The target is the bacterial chemotaxis protein CheW: MNDKNKSVSEELQLVVFRLADEEFALDISQVREIIRMQEITPMPKAPDFITGVLNLRGQIVAVMDLAQRFAIKNSLRTDIARIIIVEVGDSKIGLIVDEVPEVIRMSLNDMEPTPAMIESKVHAEFIKGVGKFQDRLIIVLDAGSILSKEESAHLPVQTEQ

The starting nanobody, numbered sequentially rather than by an antibody scheme: QVQLQESGGGLVQAGGSLRLSCTVSGRISRVAIMGWFRQAAGKGREFVAAMDWDDGNQYHTDSVKGRFTISKDSAKNTMYLQMNSLKPEDTAVYYCAHSPFTDLPESEHYYANWGQGTQVTVSS

In silico complex, binder last:
């Protein structure tokens, strides 16, 4: 009998993804869907980490190369790359990542504040914390913090249908 | 956050039918893939059926094709598994689950939210 499903507010459900040799995660509550790579229309004059836009069922969604946003040099885009669609305010943004191997459930008790060494690798304002899972160190991000307020103002606003 | 609650399990004679329900609550603006898995005593969890919530594409494992039908009622945010011609080997705890992935419905590792399960027992 599977009583007491660890769905109590003391657990995080995380979408785990990779950029190069590093593991990151987003709380699933910020993730709308995860799709395969598809054709991305370039966007002139965009910052280097904005790859362009895609058409998601009739909605135009800006797409960010997350490795470039984090200045991660060894990221290789292969056939297992995915786009994670996240919601930021009333807008959607796609995050290109190298791989999304799994979704996990992790206790909040296994979250720790970000060590200073990790903050020097990935801008601290993007990081919610660091989690330990099965001998793995996973950097948990906040999708709402990946763009500055000024940067977010340039995203298309998505009106609910 | 999506939360799932199964119902409709029970004891039934071989050849009989049951309908399982899975009620979805929480954030409802988008549900990508909903699936049914089952776990017999002493075995791993196995895929049974799934559907893409937007386009209605359905997937079934071979052993249940023609006998089980997955469906939904969008107004009630409820997924159903109609199980006909039940066999003793269908005995298991049945779980509904949600995946944010738009493909790979058979991989349990892509499912984020799981219900607590409902027991189905098929007597010979």
């Amino acid at each position: 009998m599977n009583d007491k499903n660890k769905s109590v507010s003391e657990e995080l459900q995380l979408v785990v993804f990779r950029l190069a040799d590093e593991e990151f995660a987003l709380d699933i509550s910020q993730v709308r869907e995860i799709i395969r790579m598809q054709e991305i229309t370039p966007m002139p004059k965009a910052p280097d980490f904005i790859t362009g836009v895609l058409n998601l069922r009739g909605q135009i969604v800006a797409v960010m190369d997350l490795a470039q946003r984090f200045a991660i040099k060894n990221s290789l885009r292969t056939d297992i790359a995915r786009i994670i669609i996240v919601e930021v305010g009333d807008s959607k943004i796609g995050l290109i990542v190298d791989e999304v191997p799994e979704v996990i459930r992790m206790s909040l008790n296994d979250m720790e504040p970000t060590p200073a060494m990790i903050e020097s690798k990935v801008h601290a304002e993007f990081i919610k914390g660091v989690g330990k899972f099965q001998d793995r160190l996973i950097i948990v991000l906040d999708a709402g913090s990946i763009l500055s307020k000024e940067e977010s103002a340039h995203l298309p606003v998505q009106t609910e249908q | 956050q999506v939360q799932l609650q199964e119902s409709g399990g029970g004891l039934v004679q071989a050849g009989g039918s049951l309908r399982l329900s899975c009620t979805v609550s929480g954030r409802i603006s988008r549900v990508a893939i909903m699936g049914w898995f089952r776990q017999a005593a002493g075995k791993g969890r196995e895929f049974v059926a799934a559907m893409d919530w937007d386009d209605g594409n359905q997937y079934h494992t071979d052993s249940v094709k023609g006998r089980f039908t997955i469906s939904k009622d969008s107004a009630k945010n409820t997924m159903y598994l109609q199980m006909n011609s039940l066999k003793p080997e269908d005995t298991a705890v049945y779980y509904c689950a949600h995946s944010p992935f738009t493909d790979l419905p058979e991989s349990e590792h892509y499912y984020a939210n799981w219900g607590q399960g409902t027991q189905v027992t098929v007597s010979s």

All structures here are computed, and each outcome is a predicted change in binding rather than a measurement.

What does p.Pro100Trp in the nanobody's CDR3 loop do?

Predicted binding is far weaker. Pro100 rests against target Ile28 and Ile34 and forms a backbone hydrogen bond with Ile34. The variant cannot be placed reliably on CheW, perhaps because tryptophan is too bulky here.

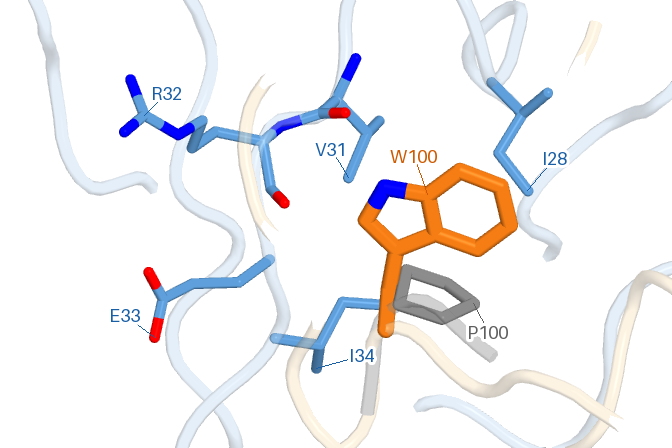
Close-up of p.Pro100Trp, with the old side chain gray, the new one orange and target residues, including Ile28 and Ile34, blue. Each close-up shows one of several predicted models, with close polar atoms joined by dashes; the discussion ignores those that don't recur across predictions.

How does p.Asp103Tyr, also in CDR3, fare?

It comes out far behind in the prediction. Asp103 forms salt bridges with target Arg36 and Arg82, which neutral tyrosine cannot replace. That probably explains why no dependable binding arrangement emerges.

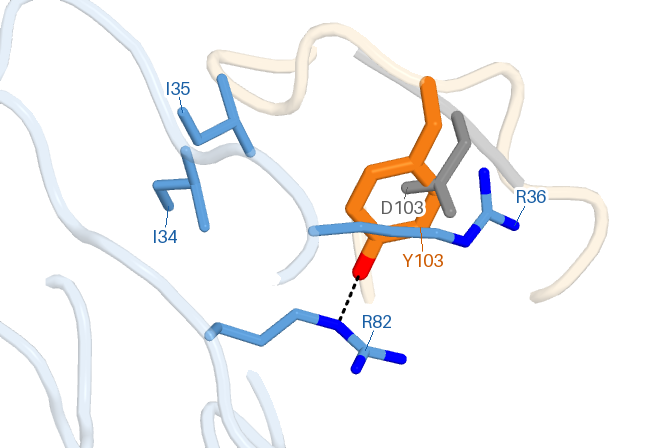
The p.Asp103Tyr site with target Arg36 and Arg82.

What follows from p.Ser107Tyr in CDR3?

Computed binding goes up, and this variant becomes the parent sequence. Serine has no consistent target contact, whereas tyrosine grazes target Pro101. Binder Arg30 also stops resting on target Arg57. These small changes do not clearly explain the gain.

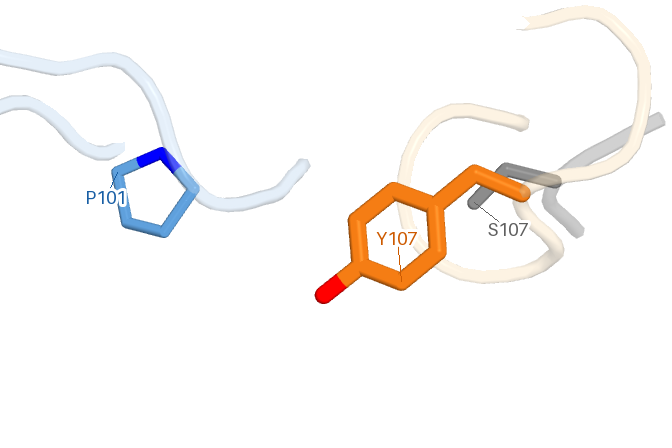
The p.Ser107Tyr site with target Pro101.

What happens when CDR3 takes p.Pro100Gln, p.Asp103Asn and p.Tyr110Ala together?

The variant is a much poorer predicted binder, with no trustworthy placement on CheW. Asparagine lacks the charge that pairs with target Arg36 and Arg82. Alanine removes a side chain that lies against target Pro101 and hydrogen-bonds to target Arg82 and the Val100 backbone. Glutamine replaces a proline whose backbone pairs with target Ile34. No single mutation can be blamed.

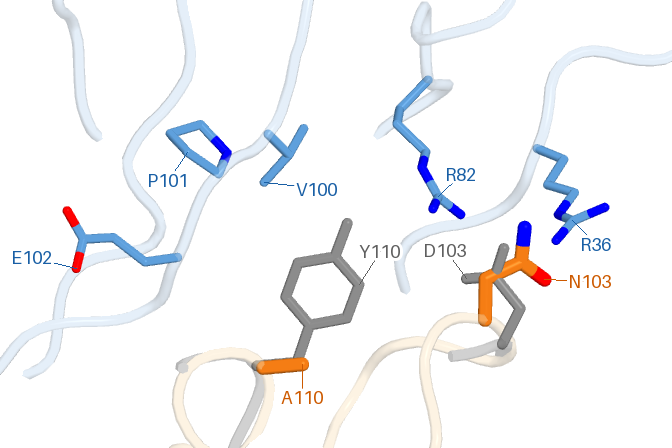
The p.Asp103Asn and p.Tyr110Ala mutations laid onto the parent's pose, with target Arg36, Arg82 and Pro101.

Which way does p.Leu104Phe in CDR3 move the prediction?

Computed binding goes down sharply. Leucine only brushes target Arg36 and Arg82, while phenylalanine presses against both. The nanobody shifts, and its Asp103 loses the salt bridge to Arg82, which seems worth more than the added packing.

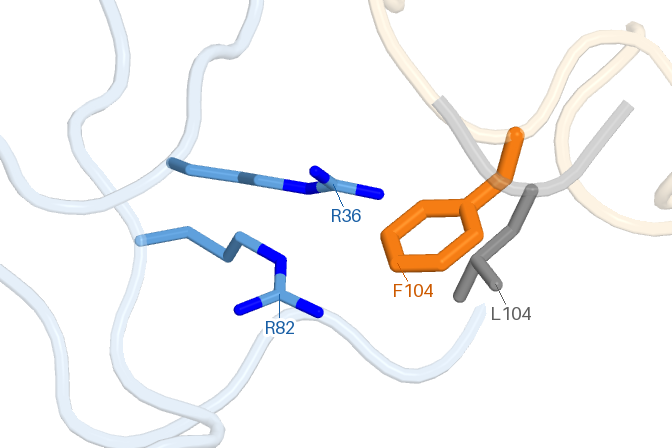
The p.Leu104Phe site with target Arg36 and Arg82.

How does p.Ala32Val in CDR1 compare with the parent sequence?

It comes out ahead in the prediction and is carried forward alongside p.Ser107Tyr. Alanine makes no lasting target contact, while valine just reaches target Arg32 and Glu33. Its two extra methyl groups may fill a little space there.

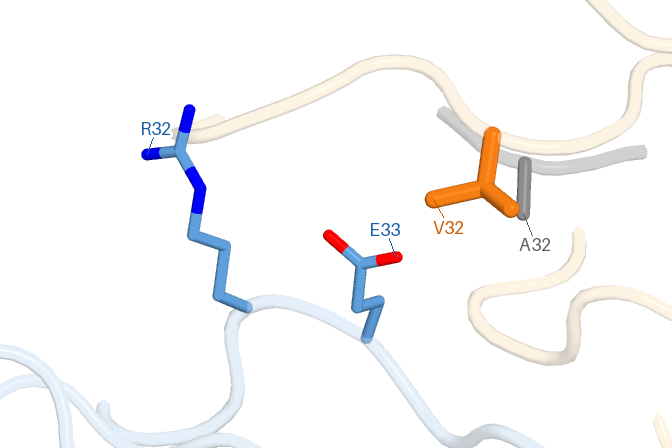
The p.Ala32Val site with target Arg32 and Glu33.

What is the effect of p.Thr102Tyr in CDR3?

Predicted binding is much weaker. Tyrosine keeps the backbone pairing with target Ile34 and the packing against Ile35, and it adds contact with target Glu33. However, threonine's side-chain hydrogen bond to the Ile34 backbone disappears, as does the bond from binder Tyr110 to target Arg82. A hydroxyl held close to the main chain appears to suit this spot.

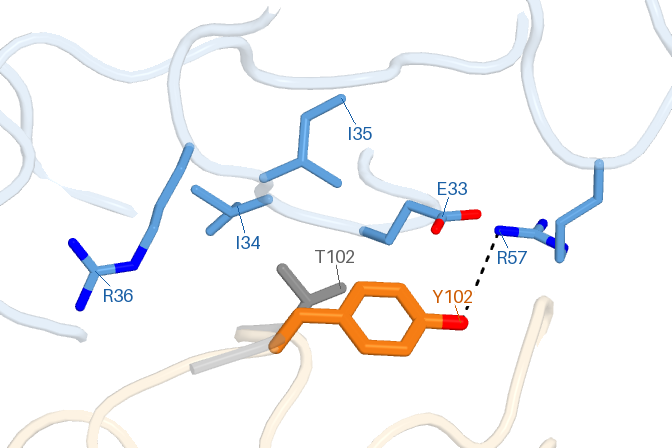
The p.Thr102Tyr site with target Glu33, Ile34 and Ile35.

What comes of combining p.Asp52Asn and p.Asp54Arg in CDR2 with p.Pro100Leu in CDR3?

The variant is a better predicted binder, and all three mutations join the parent sequence. Binder position 52 has no regular target contact before or after. Asp54's salt bridge with target Arg57 gives way to one between Arg54 and target Glu33. The new arginine also lies against target Arg57 and near Arg32, despite their like charges.

Leu100 keeps the contact with target Ile28 and the backbone bond to Ile34, but its side chain leans on target Val31 instead of Ile34. It may fit this hydrophobic patch where tryptophan is too large and glutamine too polar. Meanwhile, binder Arg30 moves its salt bridge from target Glu33 to Glu87, leaves the like charge of Arg57, and hydrogen-bonds to the target backbone at Ser29 and Val31. The credit cannot be divided among the mutations.

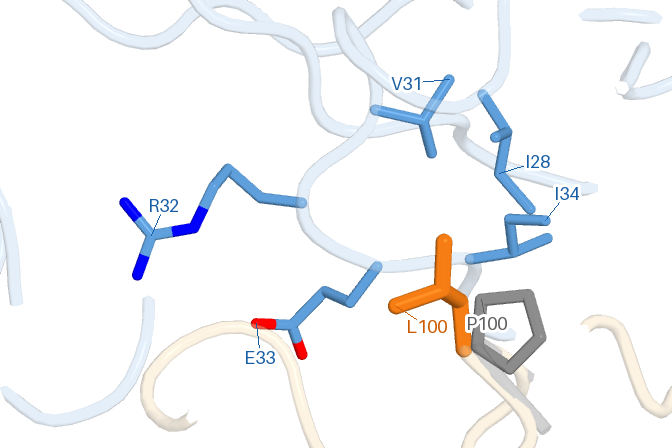
The p.Pro100Leu site with target Ile28, Val31 and Ile34.

How do p.Ile28Thr and p.Ile33Leu in CDR1 fare together with p.Phe101Tyr in CDR3?

Computed binding falls steeply. Neither CDR1 position steadily engages CheW, before or after. Tyr101 keeps phenylalanine's packing against target Ile34 and Val100 and adds a hydrogen bond to the Val100 backbone. Two other bonds go, from binder Arg30 to target Val31 and from binder Tyr110 to target Arg82, and they may outweigh that addition.

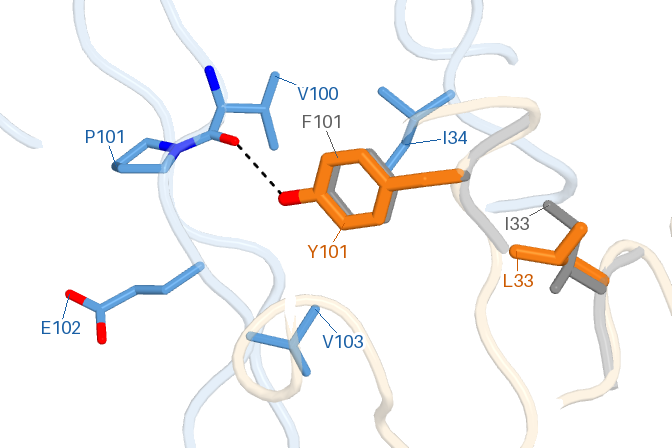
The p.Phe101Tyr and p.Ile33Leu mutations with target Ile34 and Val100.

What does p.Phe101Tyr do alone?

Predicted binding is weaker. The ring still meets target Ile34 and Val100 and now reaches Val103, but binder Tyr110 again loses its bond to target Arg82. The added hydroxyl may be awkward among these nonpolar side chains. The drop is smaller than in the preceding variant, suggesting that the CDR1 mutations add a cost there.

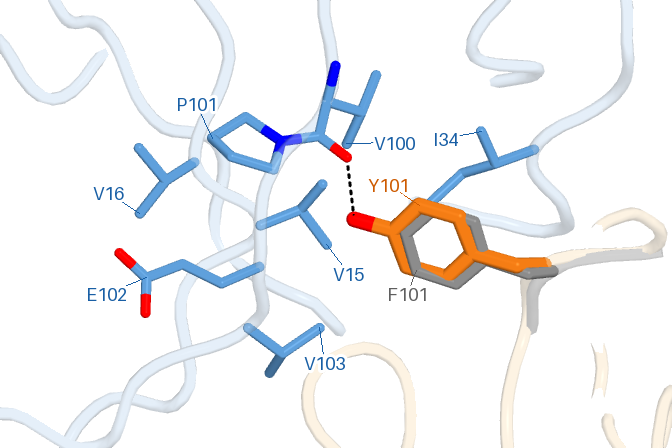
The p.Phe101Tyr site with target Ile34, Val100 and Val103.

Where does p.His109Gly in CDR3 leave the design?

Computed binding is about the same, and the parent sequence stays. His109 bonds to target Val103 backbone to backbone, and glycine does likewise, so the side chain seems dispensable. Binder Tyr107 gains a hydrogen bond to the target's Pro101 backbone, without evident net benefit.

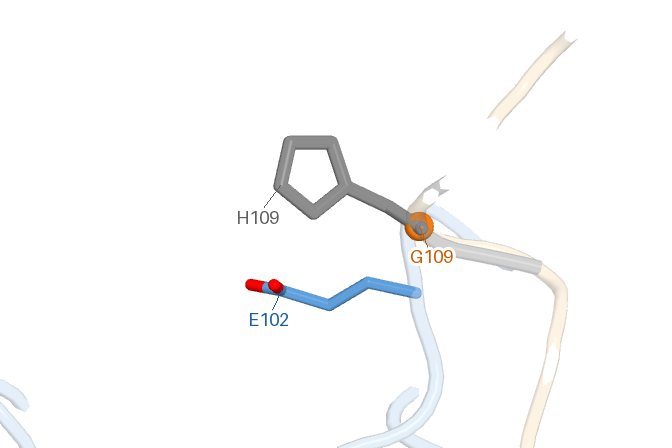
The p.His109Gly site with target Glu102.

What about p.Val32His in CDR1?

This is a poorer predicted binder. Where valine skims target Arg32 and Glu33, histidine hydrogen-bonds to the Arg32 backbone and sits against Glu33. Binder Arg54 moves away from the like charge of target Arg32 but loses its salt bridge with Glu33. The larger side chain may compete with Arg54 for this space.

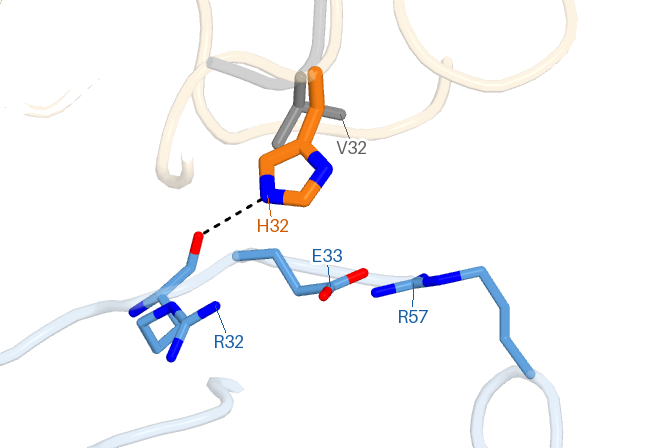
The p.Val32His site with target Arg32, Glu33 and Arg57.

How does the design respond to p.Phe101Leu in CDR3?

It falls far behind in the prediction. Leucine retains the contact with target Ile34 but not Val100. Binder Arg30 loses its bond to target Ser29, and binder Tyr110 trades its bond to target Arg82 for one to the Val100 backbone. Spanning both hydrophobic residues seems to take the reach of an aromatic ring.

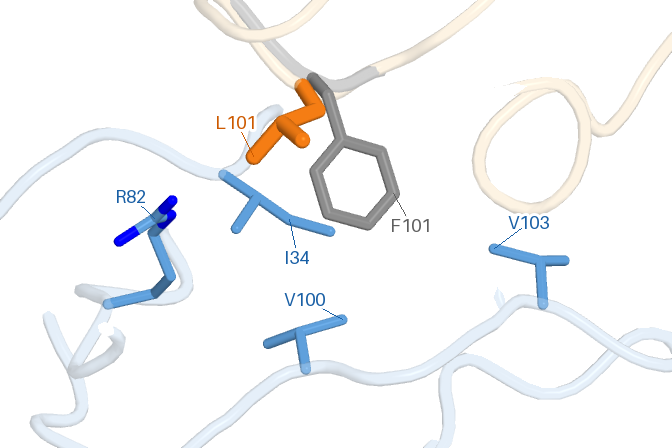
The p.Phe101Leu site with target Ile34, Arg82 and Val100.

What results from p.Asn57Asp in CDR2?

Predicted binding is essentially unchanged, and the mutation is not kept. Neither side chain holds a contact with CheW, so the new negative charge presumably has little to act on.

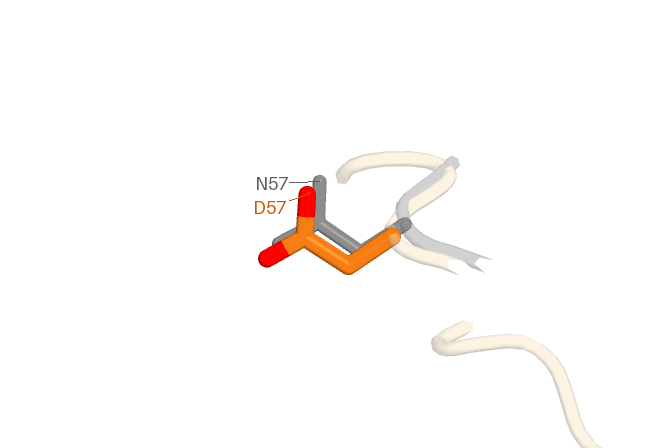
The p.Asn57Asp site, with no target residue near enough to draw.

What happens when p.Met34Leu in CDR1 accompanies p.Phe101Tyr and p.His109Gly in CDR3?

Computed binding goes far down. Neither residue at binder position 34 has a stable target contact. Tyr101 again adds contact with target Val103, and Gly109 keeps its backbone bond. Binder Tyr110 swaps its bond to target Arg82 for one to the Val100 backbone, while the backbone of binder Ala112 gains a bond to target Arg105. The loss exceeds that of p.Phe101Tyr alone, but the contacts do not reveal whether p.Met34Leu or the combination is responsible.

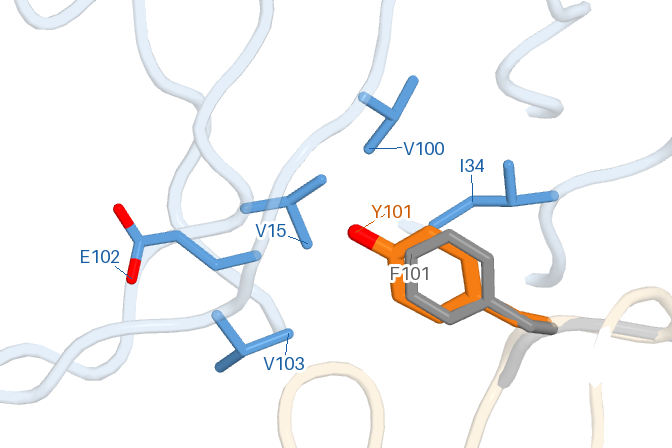
The p.Phe101Tyr site in this variant, with target Ile34, Val100 and Val103.

The best design, a far better predicted binder than the start, carries p.Ala32Val, p.Asp52Asn, p.Asp54Arg, p.Pro100Leu and p.Ser107Tyr: QVQLQESGGGLVQAGGSLRLSCTVSGRISRVVIMGWFRQAAGKGREFVAAMNWRDGNQYHTDSVKGRFTISKDSAKNTMYLQMNSLKPEDTAVYYCAHSLFTDLPEYEHYYANWGQGTQVTVSS

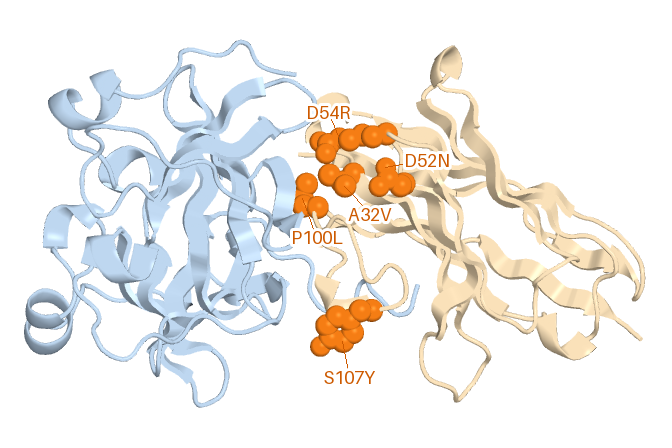
The final complex, with CheW pale blue, the nanobody pale orange and side chains that differ from the start as orange spheres.

Against CheW, the predictions favor a CDR3 whose backbone pairs with the target's strands at Ile34 and Val103. Within that loop they favor a moderately sized nonpolar residue at 100 against target Ile28, phenylalanine at 101 across target Ile34 and Val100, threonine's short hydroxyl at 102, and an acid at 103 for target Arg36 and Arg82. Binder Tyr110's hydrogen bond to Arg82 also looks valuable, since its loss repeatedly accompanies weaker predicted binding.

Around this core, the predictions favor binder Val32 and Tyr107. The best design also pairs binder Arg30 and Arg54 with target Glu87 and Glu33, respectively, though their separate contributions are untested. The changes to avoid, by these predictions, are bulky aromatics at binder positions 100 and 102 to 104, tyrosine or leucine at 101, and histidine at 32. Added packing tends not to help when it costs an existing salt bridge or hydrogen bond.